The binder covers a compact surface on a DUF3558 domain-containing protein from Streptomyces, where a strand runs through a loop into a short helix. This stretch mixes acidic and amide side chains with a valine, an isoleucine and a leucine. All structures and binding outcomes described here are computational estimates, and none has been measured.

Target sequence: MIRVKRAVTTAAACLLTAAVAGCSAGEPYGYETPQDICGTAVEPDTIKPFLPPGMELKNLPHVPGSATSWGCNIKVDENLVLQVASERVGQGIDISDLADNGSLHLRNPKSETLERTSQLQIAEDGALMEIPCTGHGESYLVTKVVIGSPEHRAKSTEDQSAEITAFLRSYVPELVKQKCDA

Starting design, a 92-residue minibinder: MRRFRIKDPEMFFRVLERIREFYRRRKIKYEIVGRKVDSKDGRNAKFILRASLEDGASYIFLKMNDGNPVLKWSDNSDLYDELEEELSDLVE

The two are predicted to dock like this:
């Protein structure tokens, strides 16, 4: 006759202080600000201006992606709030012709300068840039950025060019490290 | 960057069709990623073609402002030397 007592697993009780603030009043943010754009690191403070109050943030890579074409959609409660898309081009192009196309119509784009870019257009609602990419032969990245509609932002100001500039200063070095220098 | 003036605004859409046929014959995957055509008088139009090549994208810009048609691309490969030759009767 075998008398075996079953081992009792004792979980250590953790003191967890959780305060649930007001359910019927709109909580400003039910999600944490991300520290990356689909795996590319970014300073969170530079994307906060684009992020509205809401319950859920999704950090969604474009599908299908490839070694030569990829992107990311940031959505809050199913609303697009930030889109970044990149592709390799074998020869430098004049991006001013792309900035005013039917699918990428940037509002009031202006030529600007930024380290590591060969061409940069910053608009009120997005940006378009060309980045020399020596780690992949003598190729270039063409990268676009589009922010969400004014009603889907933390700020309803039409002109977000300053915020977009600050974002790019954080994002471009990390993009280059991952896609050009690797 | 290569830039061409199209001989005649009436040739503008013919240039577009030749580029599309050139890509199709070579089984090059392409798309029109920008399109605008002024319905008023046909003097303003833009087409942006994106070809998917093995090492990345290649863009062609075909644009007409006030009846002045221009074609440009930046690719300098043998493929685009061939395209230039095939357009030689339509461009200056």
């Amino acid at each position: 006759m075998i008398r075996v007592k079953r081992a009792v697993t004792t979980a250590a009780a953790c003191l967890l202080t959780a305060a649930v603030a007001g359910c019927s009043a709109g909580e400003p943010y039910g999600y944490e600000t991300p520290q990356d754009i689909c795996g590319t690191a970014v300073e969170p403070d530079t994307i906060k201006p684009f992020l509205p109050p809401g319950m859920e943030l999704k950090n969604l890579p474009h599908v299908p992606g490839s070694a030569t074409s990829w992107g990311c959609n940031i959505k809050v409660d199913e609303n697009l709030v930030l889109q970044v898309a990149s592709e390799r081009v074998g020869q430098g192009i004049d991006i001013s012709d792309l900035a005013d196309n039917g699918s990428l119509h940037l509002r009031n784009p202006k030529s600007e300068t930024l380290e590591r870019t060969s061409q940069l257009q910053i608009a009120e609602d997005g940006a378009l840039m060309e980045i020399p990419c020596t780690g992949h032969g003598e190729s270039y990245l063409v990268t676009k950025v589009v922010i969400g509609s004014p009603e889907h932002r933390a700020k309803s100001t039409e002109d977000q060019s300053a915020e977009i500039t600050a974002f790019l200063r954080s994002y471009v070095p990390e993009l280059v490290k991952q896609k050009c220098d690797a | 960057m290569r830039r061409f003036r199209i001989k005649d605004p009436e040739m503008f859409f013919r240039v577009l069709e030749r580029i599309r046929e050139f890509y199709r014959r070579r089984k090059i995957k392409y798309e029109i990623v920008g399109r605008k055509v002024d319905s008023k008088d046909g003097r303003n139009a833009k087409f942006i073609l994106r070809a998917s090549l093995e090492d990345g994208a290649s863009y062609i810009f075909l644009k007409m402002n006030d009846g002045n048609p221009v074609l440009k691309w930046s690719d300098n490969s043998d493929l685009y030397d061939e395209l230039e030759e095939e357009l030689s009767d339509l461009v200056e």

On the target, the strand contributes E87 to V89, the loop G90 to D94, and the helix D97, L98, D100 and N101, followed by G102 and S103. The binder faces them with its own strands and loops. Below, target residues are always labelled as such, and all others belong to the binder. Each variant is made from, and compared with, the parent, which is the best design up to that point.

The first variant combines F61D and S74G. F61, on strand 4, rests against target D97 and L98, and the loop residue S74 hydrogen bonds to the backbone of target G92. Predicted affinity falls. The variant cannot be placed reliably on the target. An aspartate beside target D97 would plausibly trade packing for charge repulsion, although S74G may also contribute.

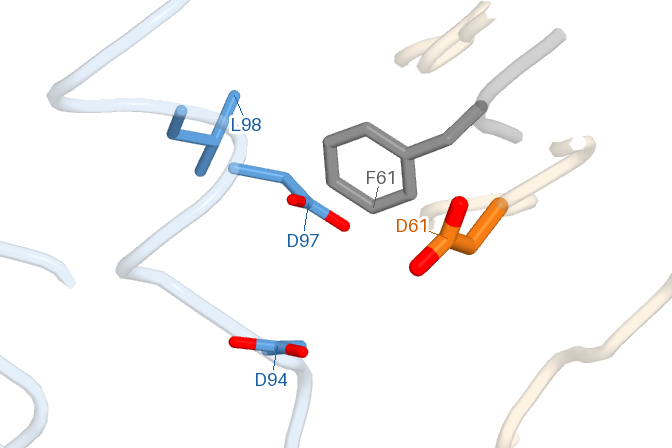
F61D beside target D94, D97 and L98, with the old side chain in gray, the new one in orange and target residues in blue. These views use one predicted model apiece and draw its polar contacts as dashes; the text goes by what most predictions agree on, which may be fewer bonds.

G34Y and D75K change a strand 2 glycine that grazes target N101 and a loop aspartate that lies against target Q91. The pair ranks lower than the parent. No dependable binding geometry emerges, so crowding by the tyrosine and the charge reversal in the loop both remain possible causes.

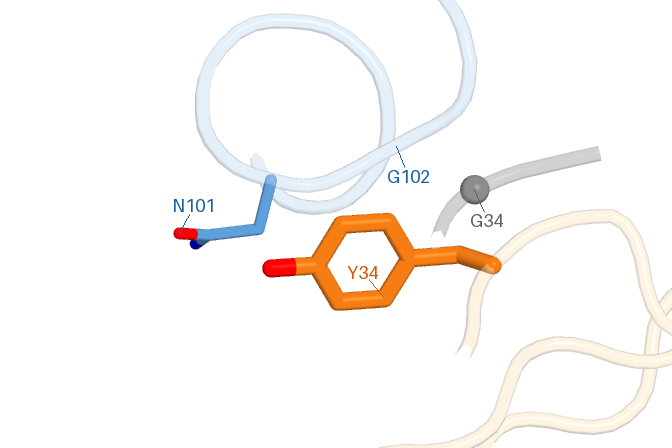
G34Y near target N101 and G102.

D8N removes a charge from a loop residue that has no lasting contact with the target. The substitution is predicted to be neutral and is not kept. N8 likewise stays clear of the target, and the loss of a hydrogen bond from K46 to the backbone of target D100 carries no evident cost.

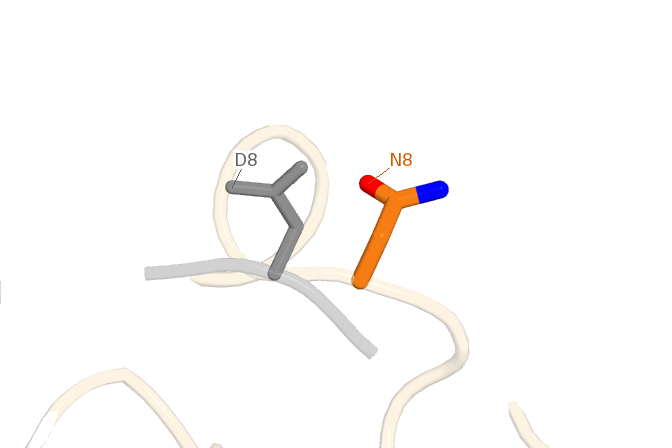
D8N, with no target residue close enough to be drawn.

R50H replaces a strand 3 arginine that forms a salt bridge with target E87. Predicted affinity rises, and the variant becomes the parent. H50 hydrogen bonds to the same glutamate, while A57 gains packing against target E87 and N76 against target Q91. The shorter side chain may let the neighbouring structure settle closer while still giving the carboxylate a polar partner.

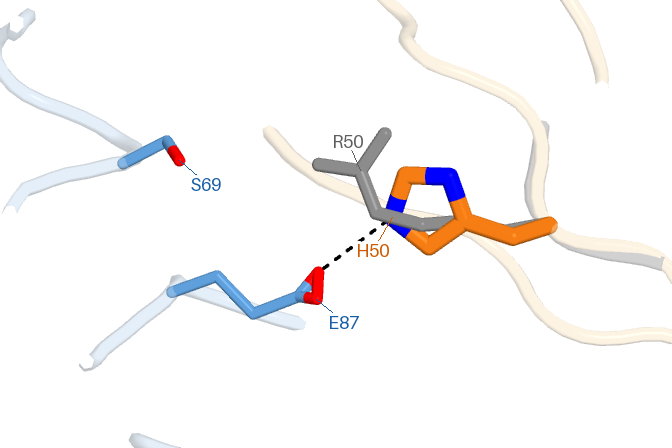
R50H with target S69 and E87.

R35E, D41T and W73I alter residues on strand 2, a loop and strand 5, none of which touches the target consistently. Together they are expected to enhance affinity, and all are carried forward. Of the new residues, only E35 reaches the target, brushing its G102. Elsewhere, S74 and the backbone of D75 gain hydrogen bonds to target Q91, while salt bridges from K63 to target D97 and from K72 to target D94 disappear. The benefit appears indirect and cannot be assigned to one substitution.

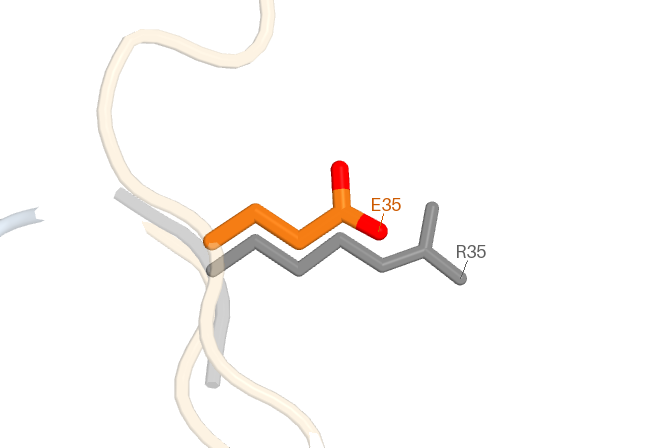
R35E, with no target residue near enough to appear.

K72Q neutralizes a strand 5 lysine that pairs with target D97 in this parent. The variant ranks lower. Q72 makes no persistent contact, F61 loses its packing against target L98, and S74 no longer hydrogen bonds to target Q91. K46 picks up a salt bridge to target D97, apparently without making up the difference. A positive charge at position 72 seems to suit this acidic part of the surface.

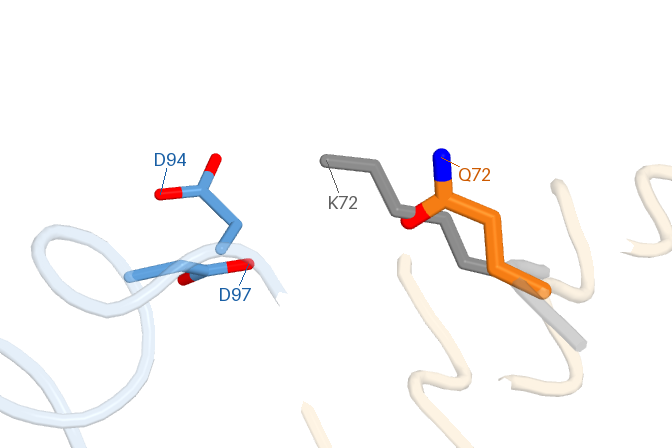
K72Q with target D94 and D97.

D55N, D75E and N76I all lie in loops. D55 skims target T68, D75 hydrogen bonds to target Q91 through both backbone and side chain, and N76 leans on that glutamine. The combination is predicted to be deleterious. N55 remains peripheral and I76 lies against target V89 and G90, but E75 only grazes target G90 and Q91. S74 also loses its bond to target Q91, and K72 its salt bridge. The added nonpolar contact probably does not repay the lost polar ones.

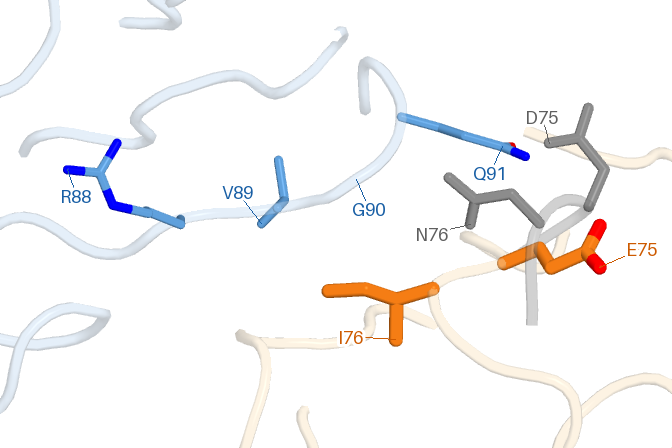
N76I and D75E with target R88, V89, G90 and Q91, the old binder being laid onto the new pose.

The next variant carries V33A, Y59H and F61Y. The V33 backbone hydrogen bonds to target S103. Y59, on strand 4, hydrogen bonds to target E87 and nestles among target E87, V89, I93 and L98, while F61 contacts target I93, D97 and L98. Predicted affinity falls sharply. The modelled complex is too uncertain to read contacts from. Making both aromatic residues more polar may undermine coverage of the target's hydrophobic patch, but the three effects are not separated.

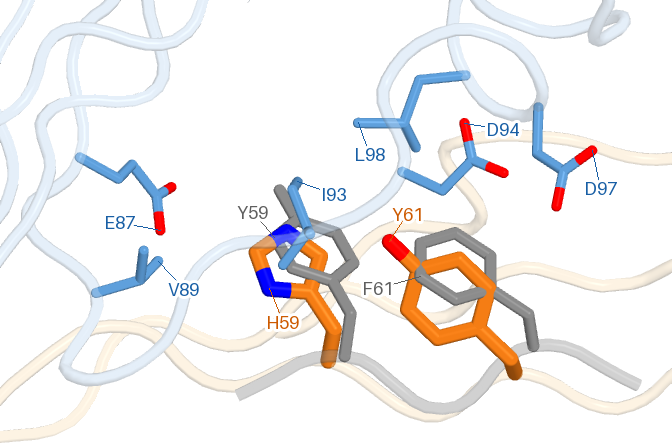
Y59H and F61Y with target E87, V89, I93, D94, D97 and L98.

R2K changes a strand 1 residue with no regular target contact, and the accompanying K46V replaces a strand 3 lysine that hydrogen bonds to the backbone of target D100. This variant ranks higher and takes over as parent. V46 sits against target N101, and K36 now supplies the bond to the target D100 backbone. V33 gains a backbone-to-backbone hydrogen bond with target S103, and K63 regains target D97. Valine favors strands and may fit the end of the target helix better, although a contribution from R2K is not excluded.

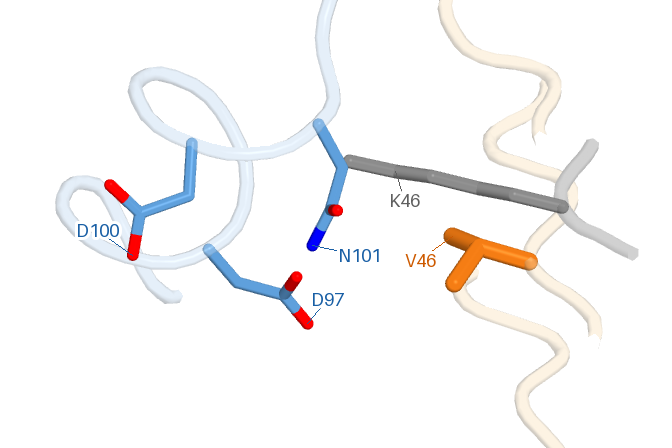
K46V with target D97, D100 and N101.

K36N shortens the lysine that now engages target D100 and N101, and Y59L puts leucine in place of the tyrosine spanning target E87 and the hydrophobic patch. The pair is expected to reduce affinity greatly. No trustworthy docking arrangement is found. Leucine is nonpolar but lacks the ring and hydroxyl, and asparagine has less reach than lysine, so either could be responsible.

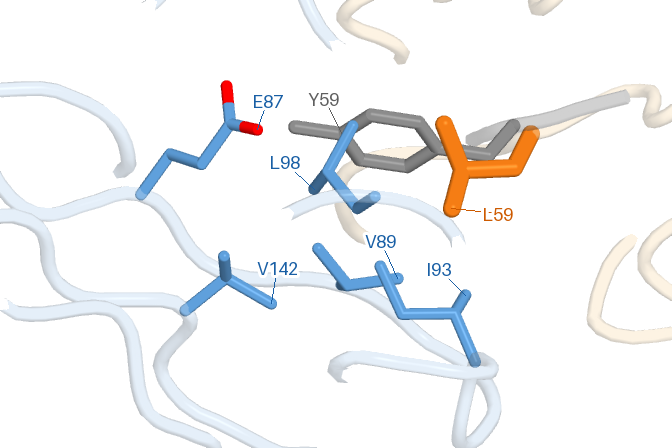
Y59L laid onto the earlier design's pose, with target E87, V89, I93, L98 and V142.

A57I is combined with I73N. A57, on strand 4, touches target E87 and shares a backbone-to-backbone hydrogen bond with target R88, whereas I73 only just reaches target Q91. The variant ranks far lower. Both new residues keep those contacts, but D75 loses its hydrogen bonds to target Q91, and K72 loses the salt bridge it makes with target D94 in this parent. Local contacts do not explain the size of the drop, which may reflect a shift in the binder's structure or seating.

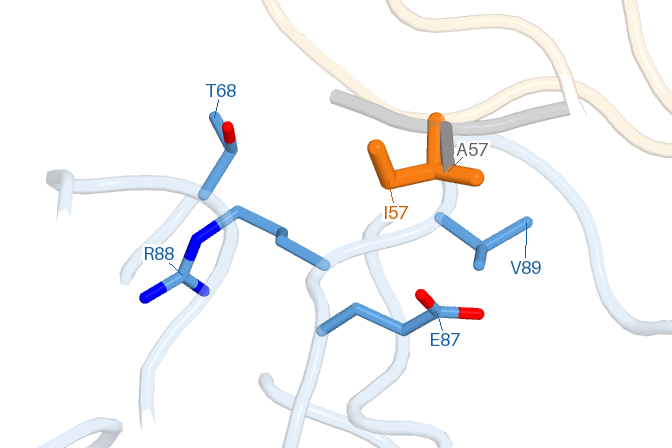
A57I with target T68, E87, R88 and V89.

Y59W and K72Y replace the tyrosine that contacts target E87, V89, I93 and L98 and the lysine paired with target D94. They are predicted to be strongly deleterious. The binder's position becomes uncertain. Tryptophan may be too bulky for the site and cannot reproduce the hydroxyl's geometry, while K72Y removes a complementary charge.

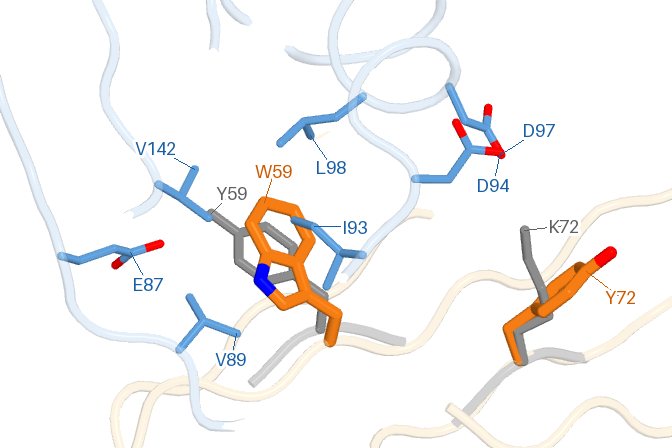
Y59W and K72Y laid onto the earlier design's pose, with target E87, V89, I93, D94, D97, L98 and V142.

S74Y and D75S modify the loop facing target Q91, which S74 touches lightly and D75 holds by hydrogen bonds. Predicted affinity is essentially unchanged, and the parent is retained. Y74 lies across target G92 and I93, S75 keeps the backbone bond to target Q91, and M1 and N76 gain bonds to that glutamine. However, M1 and F61 lose contact with target I93, and K72 loses its salt bridge to target D94. Gains and losses appear to cancel.

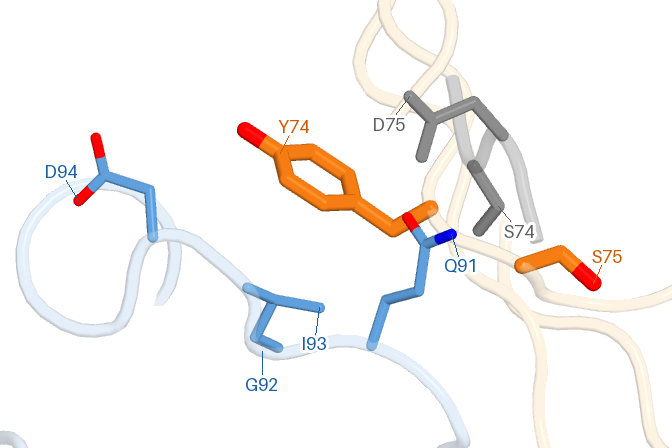
S74Y and D75S with target Q91, G92, I93 and D94.

Y23F, at a helix position without stable target contact, is joined by V46K and H50R, which restore starting residues. In the parent, V46 abuts target N101 and H50 hydrogen bonds to target E87. The set is expected to reduce affinity. K46 and R50 form salt bridges with target D100 and E87, respectively, but K63 and K72 lose theirs, and K36 gives up its bond to the target D100 backbone. This agrees with the earlier results at positions 46 and 50, and suggests that a new ion pair can come at the expense of contacts nearby.

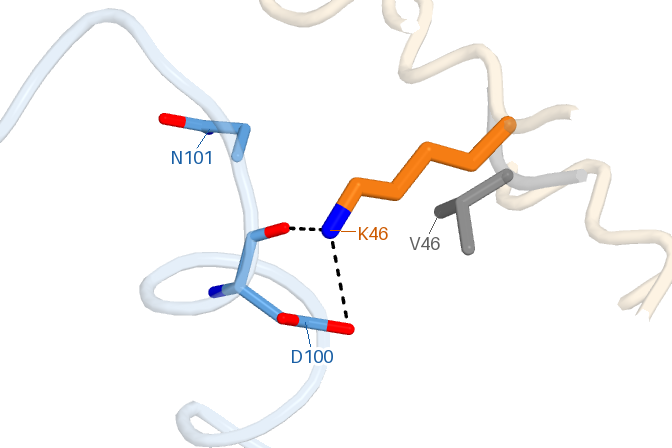
V46K with target D100 and N101.

Y59R alone exchanges the tyrosine lying between target E87 and the hydrophobic patch for a positively charged residue. Predicted affinity drops steeply. No well-defined complex results. Although arginine could in principle pair with target E87, it is probably a poor replacement for a ring against target V89, I93 and L98. This variant isolates the importance of Y59.

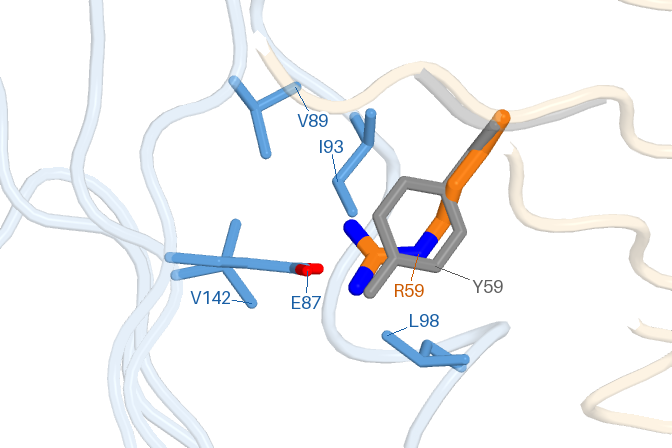
Y59R laid onto the earlier design's pose, with target E87, V89, I93, L98 and V142.

V33T, Y59E and K72Y affect the backbone partner of target S103, the tyrosine bonded to target E87 and the lysine paired with target D94. The variant ranks much lower than the parent. Its contacts cannot be assigned with confidence. Glutamate at position 59 would remove aromatic packing and bring like charges together, a likely liability whatever the other two substitutions add.

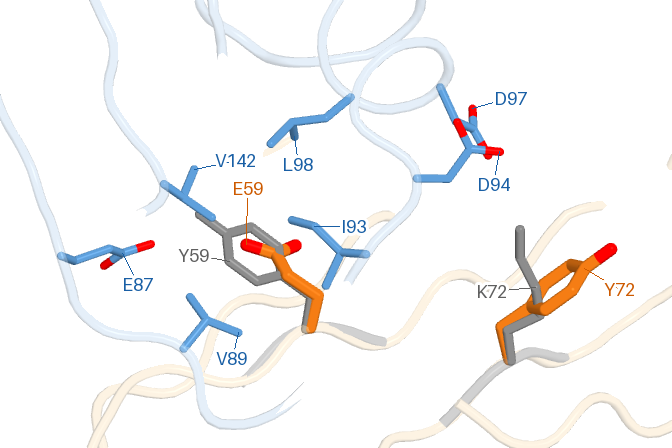
Y59E and K72Y laid onto the earlier design's pose, with target E87, V89, I93, D94, D97, L98 and V142.

A57I and K63M enlarge the alanine next to target E87 and R88 and remove the lysine that bridges to target D97. A large loss of affinity is predicted. The binder finds no reliable orientation. Both variants containing A57I fare badly, which suggests limited room beside the target strand, but neither tests it alone, and here the lost charge may also matter.

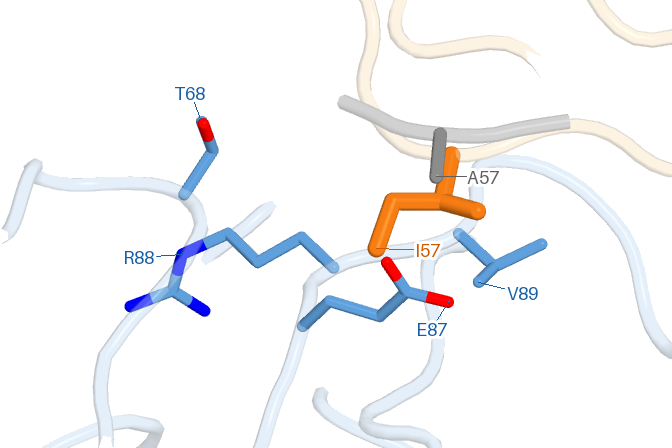
A57I laid onto the earlier design's pose, with target T68, E87, R88 and V89.

The best design overall carries R2K, R35E, D41T, K46V, R50H and W73I. It ranks far higher than the starting design, and its interface is predicted with confidence.

Final sequence: MKRFRIKDPEMFFRVLERIREFYRRRKIKYEIVGEKVDSKTGRNAVFILHASLEDGASYIFLKMNDGNPVLKISDNSDLYDELEEELSDLVE

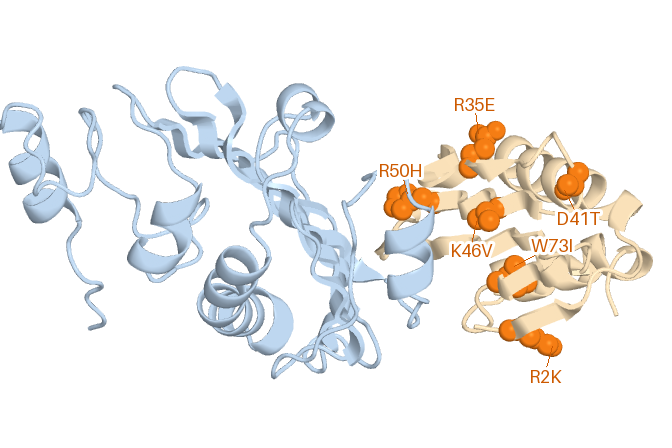
The whole final complex, with the target in pale blue, the binder in pale orange and side chains that differ from the start as orange spheres.

The predictions favor a binder with an aromatic centre. Y59 covers target V89, I93 and L98 while hydrogen bonding to target E87, and F61 and I48 extend the nonpolar contact. Backbone hydrogen bonds secure either side, from A57 to target R88 and from V33 to target S103. Around this centre, the preferred residues are compact: histidine at 50 against target E87 and, on less direct evidence, valine at 46 against target N101 and alanine at 57. Lysines suit the rim, with K36 reaching target D100 and N101, K63 target D97, and K72 target D94. The loop around position 75 tolerates some change where hydrogen bonding to target Q91 survives.

The predictions argue most clearly against replacing Y59, and also against neutralizing K72 or returning arginine to position 50. Combined substitutions further suggest avoiding polar groups at 61, bulk at 34 or 57, and lysine at 46. On this acidic surface, positive charge is favored where it complements the packing and backbone hydrogen bonds without displacing them.